A proline, flanked by two serines in a loop beside a short helical stretch, was the landmark of this site on tyrosyl-tRNA synthetase from Bacilli. The binder was a 116-residue nanobody, numbered sequentially here rather than by an antibody scheme. All structures and binding effects below were computed, and none was measured.

Target: MMPIRISQALFSGDLKSLSAKELKDGFKDVPQVTLSNDTTNIVEVLIETGISPSKRQAREDVNNGAIYINGERQQDVNYALAPEDKIDGEFTIIRRGKKKYFMVNYQ

Starting nanobody: QVQLVESGGGLVRTGGSLRLSCAASGSINSPLVFKWYRQAPGLQREWIATISSEGDTYYASSVEGRFTGSRENEETVYLYLNNLEPEDTAVYYCEVVLWDDDKYYWGQGTQVTVSS

This is the structural model for those sequences.
Amino acid sequence: MMPIRISQALFSGDLKSLSAKELKDGFKDVPQVTLSNDTTNIVEVLIETGISPSKRQAREDVNNGAIYINGERQQDVNYALAPEDKIDGEFTIIRRGKKKYFMVNYQ
Amino acid sequence: QVQLVESGGGLVRTGGSLRLSCAASGSINSPLVFKWYRQAPGLQREWIATISSEGDTYYASSVEGRFTGSRENEETVYLYLNNLEPEDTAVYYCEVVLWDDDKYYWGQGTQVTVSS
Repeated sequence: MMPIRISQALFSGDLKSLSAKELKDGFKDVPQVTLSNDTTNIVEVLIETGISPSKRQAREDVNNGAIYINGERQQDVNYALAPEDKIDGEFTIIRRGKKKYFMVNYQ
Repeated sequence: QVQLVESGGGLVRTGGSLRLSCAASGSINSPLVFKWYRQAPGLQREWIATISSEGDTYYASSVEGRFTGSRENEETVYLYLNNLEPEDTAVYYCEVVLWDDDKYYWGQGTQVTVSS
């Protein structure tokens, strides 16, 4: 069961108030997806993880502002994920739209 | 609803090849993303490949260059396993994501055994 503080952060989209441990614990029940360490372009990330079904949909979602990386909106289809996008060097939280969260684990 | 059938596993010698298949059937009105995993005895399940709804493919470093995924059609994918080694022995699982429905289906797995 998710603590009230984590639930409120998820509904508000304010993930900066949570520690890496709180994020890991709070997101253990959301979809876990896998990303190669070699894949950095945001569109390719969305496809490889299965968060988006195609390049077209991924590009549309990014352009329309539906994609958030660790709580921050990303609208540049050419964005490359950087080491700073890994929380504790271990995982990244991606949100698609208003409520769909994914925990990205690296392999 | 949706049924997922994996096939193609078996016993092969080192250096051999197999073709695994994964077919989704049922009420499907969604783009399908297929993912392949494997699980060797005593180990965690390992992601090995993703095949997008448009046929783009992505591979884990452990299999890249040896395994090739392809999309036969909207509901069927293959995974070609080449130059197999004993370390590739595992149960291979297919997962299909019905993207519009946010639904995930898993196959029962197909055993691949690579002998020395």

Each candidate was made by editing the working design, meaning the best nanobody so far, and was compared with it.

## Candidate 1: positions 52, 58 and 102

The edits were serine 52 to threonine, tyrosine 58 to asparagine and aspartate 102 to leucine. In CDR2, Ser52 grazed the target's Ile47 and Pro53, while Tyr58 hydrogen-bonded to its Glu44 and packed on Glu44, Ile47 and Glu48. Asp102, in CDR3, formed salt bridges with target Arg96 and Lys100.

Predicted affinity decreased sharply, and no reliable pose emerged. Lost packing or lost charge pairing could have contributed.

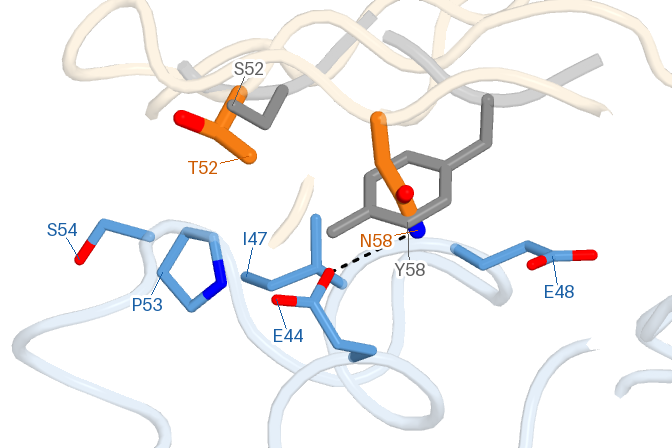
Tyrosine 58 to asparagine and serine 52 to threonine near target Glu44, Ile47, Glu48 and Pro53, with old side chains gray, new ones orange and target residues blue. The close-ups each come from a single predicted structure, whose polar contacts are dashed; the text follows the consensus of the predictions, so the two can differ.

## Candidate 2: positions 50, 54 and 58

Three CDR2 edits came together: threonine 50 to histidine, glutamate 54 to asparagine and tyrosine 58 to arginine. Thr50 packed on target Glu48 and hydrogen-bonded to its backbone, Glu54 rested on target Ser54, and Tyr58 covered the target's helical patch.

The set was predicted to weaken binding greatly, leaving the placement uncertain. Histidine may have crowded the space threonine filled, though that edit was not isolated.

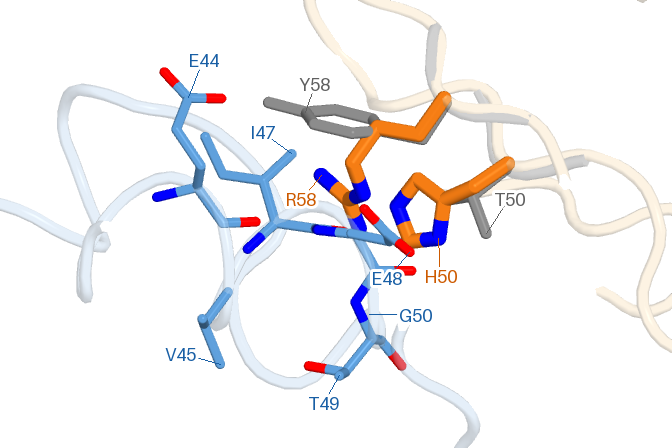
Tyrosine 58 to arginine and threonine 50 to histidine, laid onto the earlier pose near target Glu44, Ile47 and Glu48.

## Candidate 3: position 54

Glutamate 54 to isoleucine altered a side chain whose only contact was with target Ser54.

This was expected to reduce affinity severely, and no dependable complex formed. The target continues with Lys55 and Arg56, so an acid plausibly suited this positive neighborhood better than a hydrocarbon.

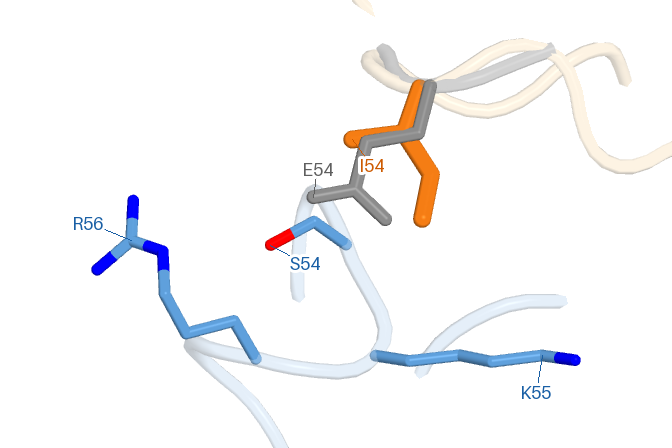
Glutamate 54 to isoleucine, laid onto the earlier pose beside target Ser54, Lys55 and Arg56.

## Candidate 4: positions 33, 56 and 104

Valine 33 to aspartate came with aspartate 56 to isoleucine and tyrosine 104 to arginine. Val33, in CDR1, packed on target Pro53, and Asp56, in CDR2, on target Lys55. CDR3's Tyr104 brushed target Pro31 and Phe102.

Predicted affinity decreased steeply, with no trustworthy pose. Placing a charge against the nonpolar proline ring was one possible cause.

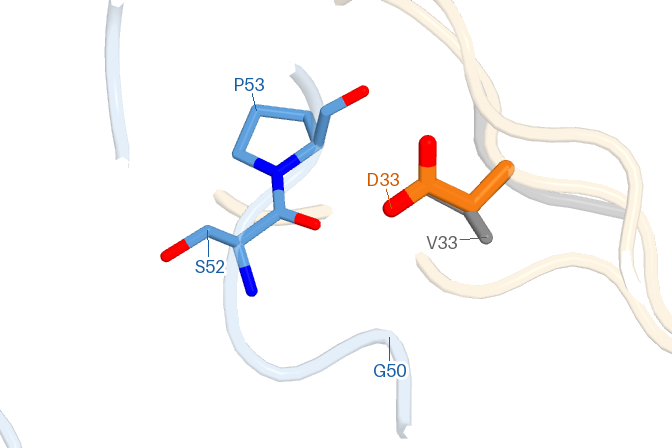
Valine 33 to aspartate, laid onto the earlier pose near target Gly50, Ser52 and Pro53.

## Candidate 5: position 33

Valine 33 to isoleucine added one carbon to a side chain lying against target Pro53.

The edit was predicted to strengthen binding, and this became the working design. Ile33 kept the proline contact and also reached target Gly50, probably filling a little spare room while staying nonpolar.

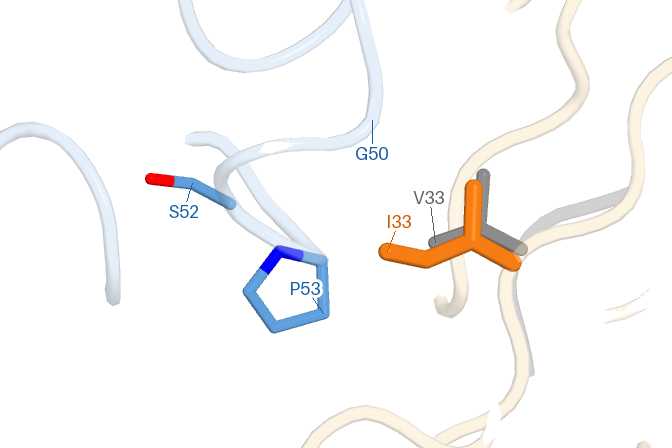
Valine 33 to isoleucine beside target Gly50, Ser52 and Pro53.

## Candidate 6: position 52

Serine 52 to aspartate put a charge where the nanobody had only skimmed target Ile47 and Pro53.

Predicted affinity decreased greatly. Without a credible pose, there were no new contacts to explain why.

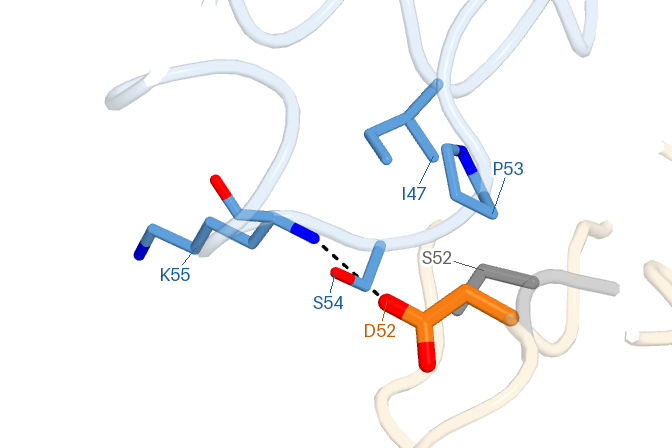
Serine 52 to aspartate near target Ile47, Pro53, Ser54 and Lys55.

## Candidate 7: position 54

Glutamate 54 to leucine replaced the acid resting on target Ser54.

It was predicted to weaken binding substantially, and the nanobody found no convincing position. Leucine branches farther from the backbone than isoleucine, so their shared outcome pointed more to lost polarity than to shape.

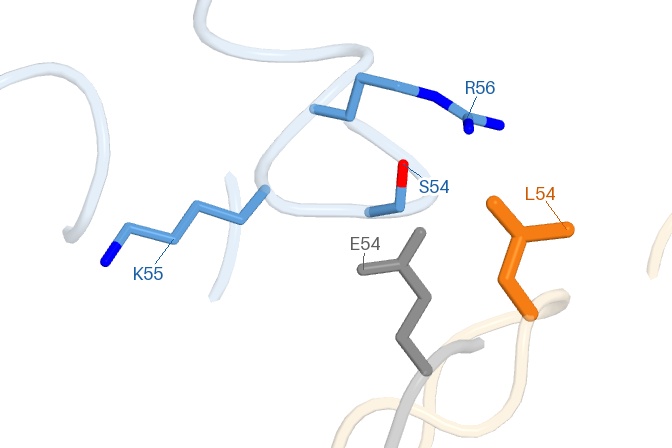
Glutamate 54 to leucine beside target Ser54, Lys55 and Arg56.

## Candidate 8: position 35

Lysine 35 to isoleucine changed a CDR1 residue that hydrogen-bonded to the backbone of target Thr49.

A large decrease in predicted affinity followed, with no reliable pose. Carbonyls at the end of a helix welcome a positive hydrogen-bond donor, and the likely problem was that isoleucine offers neither charge nor donor.

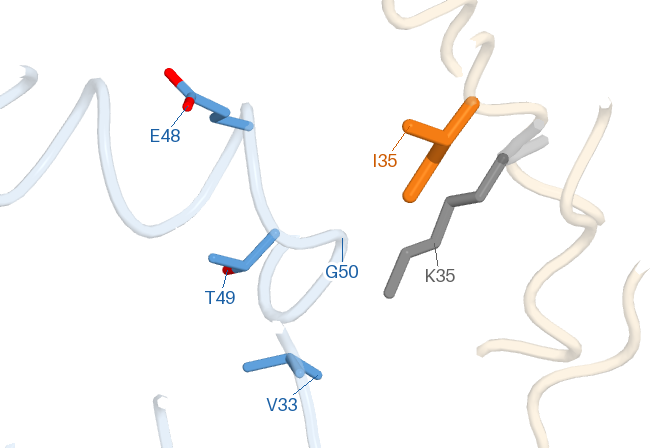
Lysine 35 to isoleucine near target Glu48, Thr49 and Gly50.

## Candidate 9: positions 50, 56 and 104

This candidate combined threonine 50 to asparagine, aspartate 56 to glutamate and tyrosine 104 to methionine. Thr50 hydrogen-bonded to the backbone of target Glu48, Asp56 now barely reached target Lys55, and Tyr104 packed on target Pro31.

Together they were expected to reduce affinity markedly. The pose was too uncertain to show which edit mattered.

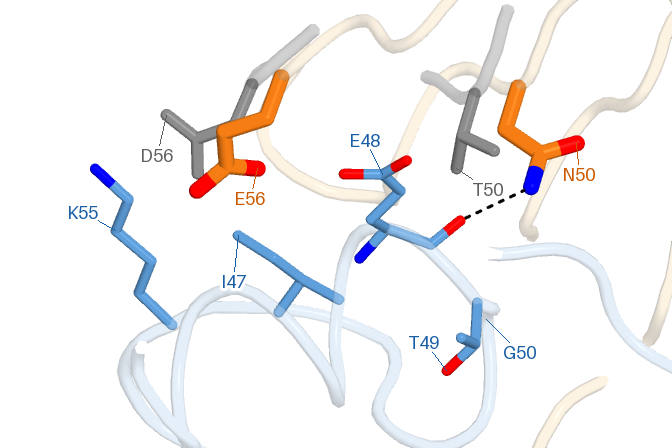
Threonine 50 to asparagine and aspartate 56 to glutamate near target Glu48, Thr49 and Lys55.

## Candidate 10: position 54

Glutamate 54 to tryptophan set a large ring at the contact with target Ser54.

Predicted affinity decreased heavily, and no firm pose was found. Extra surface apparently could not substitute for the carboxylate.

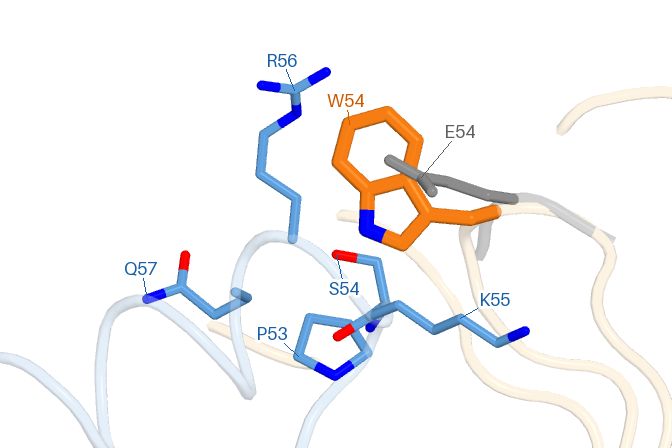
Glutamate 54 to tryptophan, laid onto the earlier pose near target Ser54, Lys55 and Arg56.

## Candidate 11: position 31

Proline 31 to isoleucine changed a CDR1 residue that packed against target Pro53.

This was predicted to strengthen binding considerably, and it was carried forward. Ile31 packed on the same proline, while the nanobody's Trp99 lost its packing on target Ser52. Those contacts did not explain the gain, although removing proline's backbone constraint may have let the loop settle better.

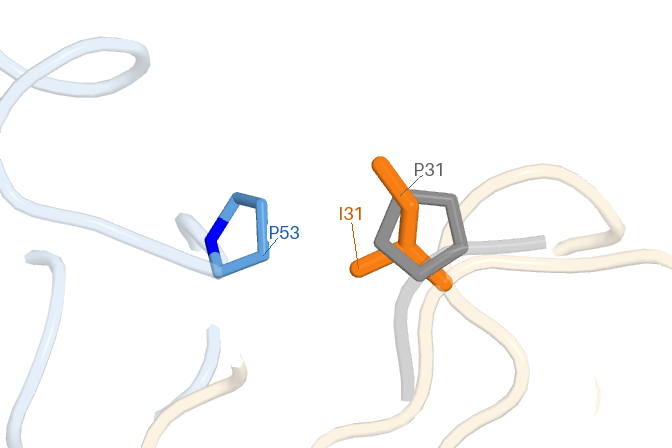
Proline 31 to isoleucine against target Pro53.

## Candidate 12: positions 33, 54 and 102

The edits were isoleucine 33 to valine, glutamate 54 to aspartate and aspartate 102 to proline. Ile33 touched target Gly50 and Pro53, Glu54 touched target Ser54, and Asp102 paired with target Arg96 and Lys100.

The combination was expected to reduce affinity sharply and gave no dependable pose. It undid an earlier gain, shortened one acid and removed another, so the cause stayed unresolved.

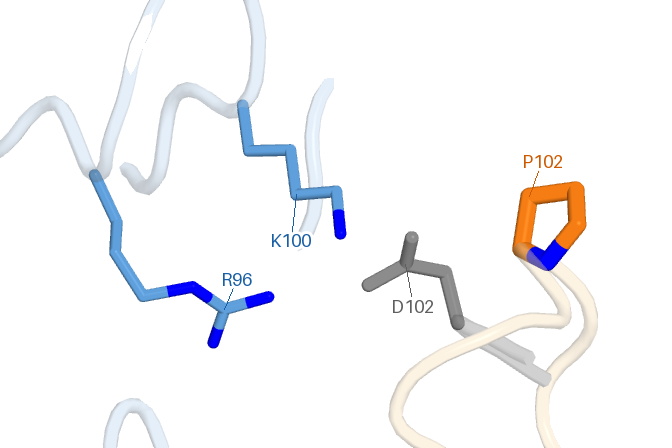
Aspartate 102 to proline, laid onto the earlier pose near target Arg96 and Lys100.

## Candidate 13: position 52

Serine 52 to aspartate was tried again, now with Ile31 present. The serine still made only glancing contact with target Ile47 and Pro53.

Predicted affinity decreased greatly, though this time there was a pose to inspect. Asp52 packed on target Ser54. The nanobody's Lys35 gained a hydrogen bond to the target's Glu48 backbone, Glu54 a salt bridge with target Arg56, and Trp99 contact with target Ser52. However, Ile31 left target Pro53, and framework Trp47 lost its packing on target Thr34 and Gln107. Those losses, or an acid without a polar partner, may have outweighed the gains.

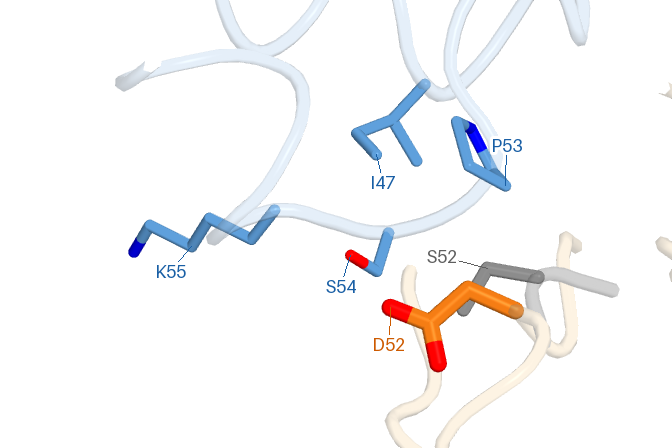
Serine 52 to aspartate among target Ile47, Pro53, Ser54 and Lys55.

## Candidate 14: positions 52, 58 and 102

Serine 52 to aspartate was joined by tyrosine 58 to leucine and aspartate 102 to serine. Ser52 grazed target Ile47 and Pro53, Tyr58 packed on the target helix and hydrogen-bonded to its Glu44, and Asp102 bridged to target Arg96 and Lys100.

Predicted affinity increased, and all three edits entered the working design. Asp52 packed on target Ser54 and now hydrogen-bonded to the target's Lys55 backbone. Leu58 kept the packing on target Glu44, Ile47 and Glu48 without the hydrogen bond, and Ser102 gave up both salt bridges.

Elsewhere, the nanobody's Lys35 switched from the backbone of target Thr49 to that of Glu48, Thr50 gained target Ile47, and Glu54 paired with target Arg56. Packing loosened between Ile31 and target Pro53, and between Trp47 and target Thr34. Since Asp52 alone had been unfavorable, its companions perhaps permitted a shift that satisfied its carboxylate, but no single edit could be credited.

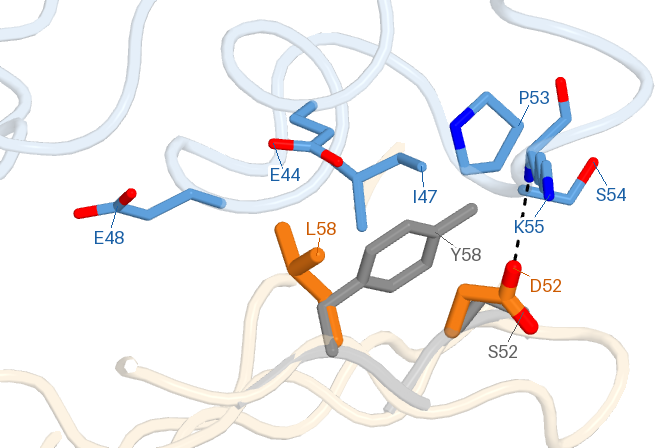
Tyrosine 58 to leucine and serine 52 to aspartate near target Glu44, Ile47, Glu48, Ser54 and Lys55, with the old binder laid onto the new pose.

## Candidate 15: position 102

Serine 102 to alanine removed the hydroxyl from a residue lightly touching target Pro31, Arg96, Lys100 and Phe102.

Predicted affinity was essentially unchanged, and the working design kept serine. Ala102 packed on target Pro31 and Phe102, suggesting that the hydroxyl had contributed little or that the new packing offset its loss.

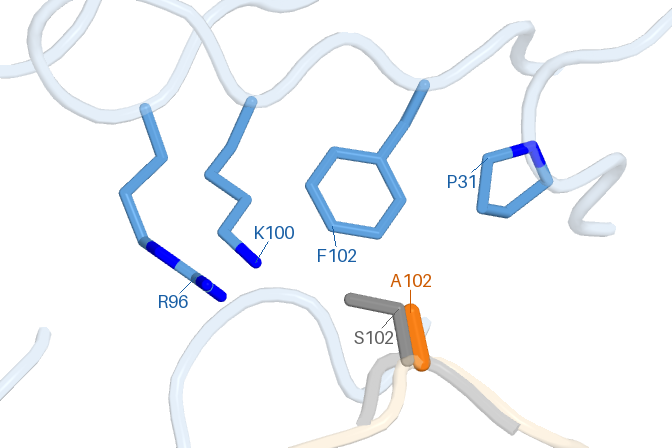
Serine 102 to alanine near target Pro31, Arg96, Lys100 and Phe102.

## Candidate 16: position 53

Serine 53 to phenylalanine changed a CDR2 residue that packed on target Pro53 and hydrogen-bonded to its backbone through both main chain and side chain.

The edit was predicted to weaken binding. Phe53 retained the packing and main-chain bond, while the nanobody's Asp56 and Thr57 picked up contacts with target Lys55. The missing hydroxyl bond probably cost more than these supplied.

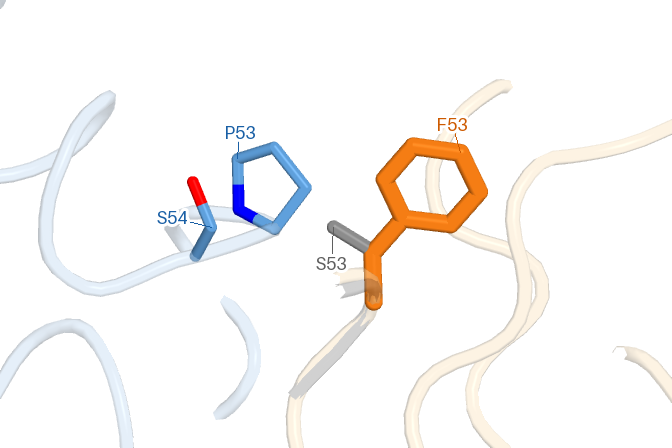
Serine 53 to phenylalanine beside target Pro53 and Ser54.

## Candidate 17: positions 31, 58 and 102

Isoleucine 31 to methionine accompanied leucine 58 to serine and serine 102 to aspartate. Ile31 only brushed target Pro53, Leu58 covered target Glu44, Ile47 and Glu48, and Ser102 sat loosely near target Lys100.

This was expected to reduce affinity strongly. Met31 packed on target Pro53, Ser58 hydrogen-bonded to target Glu44 and Lys55, and Asp102 formed a salt bridge with target Lys100. The nanobody's Asp56 and Thr57 also engaged target Lys55. Exposed polar contacts may have been poor compensation for leucine's packing, though the edits were not separated.

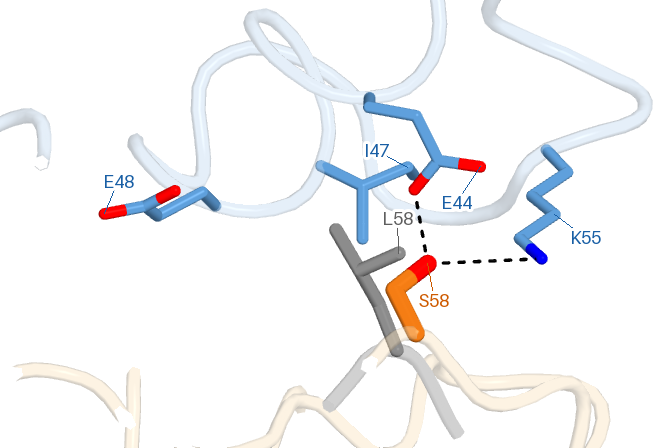
Leucine 58 to serine near target Glu44, Ile47, Glu48 and Lys55.

## Candidate 18: positions 35, 50 and 54

The edits were lysine 35 to serine, threonine 50 to serine and glutamate 54 to tyrosine. Lys35 hydrogen-bonded to the target's Glu48 backbone, Thr50 packed on target Ile47 and Glu48, and Glu54 paired with target Arg56.

Predicted affinity decreased drastically, with no credible pose. Losing either charge would fit the earlier single edits at positions 35 and 54.

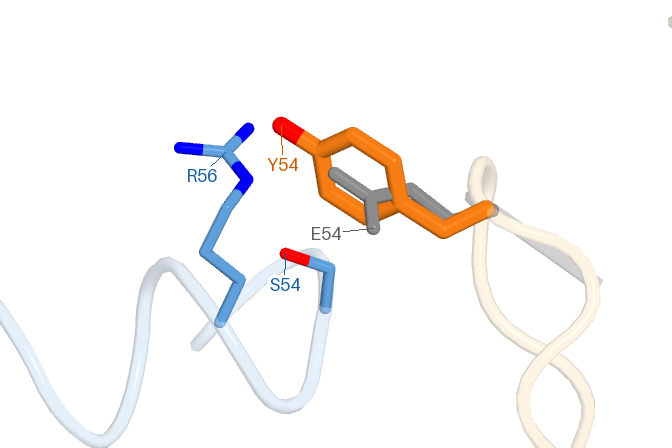
Glutamate 54 to tyrosine, laid onto the earlier pose beside target Ser54 and Arg56.

## The resulting design and what the target favored

Candidate 14 was the best overall, carrying Ile31, Ile33, Asp52, Leu58 and Ser102. Its modelled interface was confident, and it was predicted to bind far more strongly than the starting nanobody.

Final nanobody: QVQLVESGGGLVRTGGSLRLSCAASGSINSILIFKWYRQAPGLQREWIATIDSEGDTLYASSVEGRFTGSRENEETVYLYLNNLEPEDTAVYYCEVVLWDDSKYYWGQGTQVTVSS

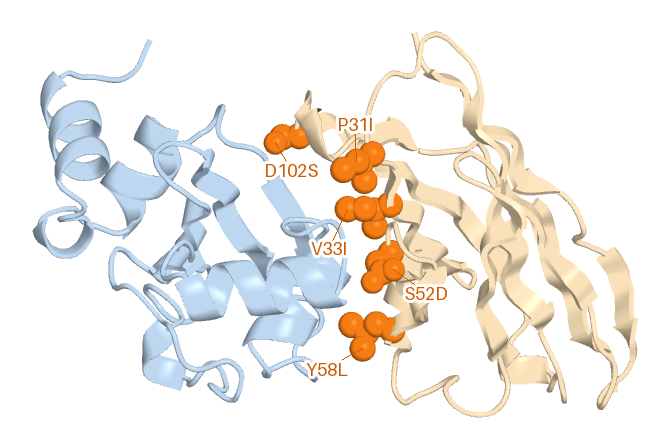
The final complex, with the target pale blue, the nanobody pale orange and side chains that differ from the start as orange spheres.

The predictions favored surrounding the target's Pro53 loop with nonpolar packing and well-placed hydrogen bonds. On the nanobody, that meant isoleucine at 33, serine at 53 and isoleucine rather than proline at 31, although Ile31 ended up making little contact. Trp99, never edited, packed on target Ser52, Pro53 and Arg96 and hydrogen-bonded to the target's Ile51 backbone.

Against the target helix bearing Glu44, Ile47 and Glu48, the favored arrangement was a sizeable packing residue at nanobody position 58, supported by Trp47 and Thr50, with Lys35 donating a hydrogen bond to the target backbone. The target's basic Lys55 and Arg56 stretch suited glutamate at nanobody position 54. Asp52 was favored only alongside Leu58 and Ser102, and in that setting position 102 accepted serine or alanine without a salt bridge.

The predictions argued against hydrophobic replacements for the nanobody's Lys35 or Glu54, a bulky ring at 53, and aspartate at 52 on its own. More tentatively, since these came only in combinations, they discouraged a charge at 33 and small polar residues at 58.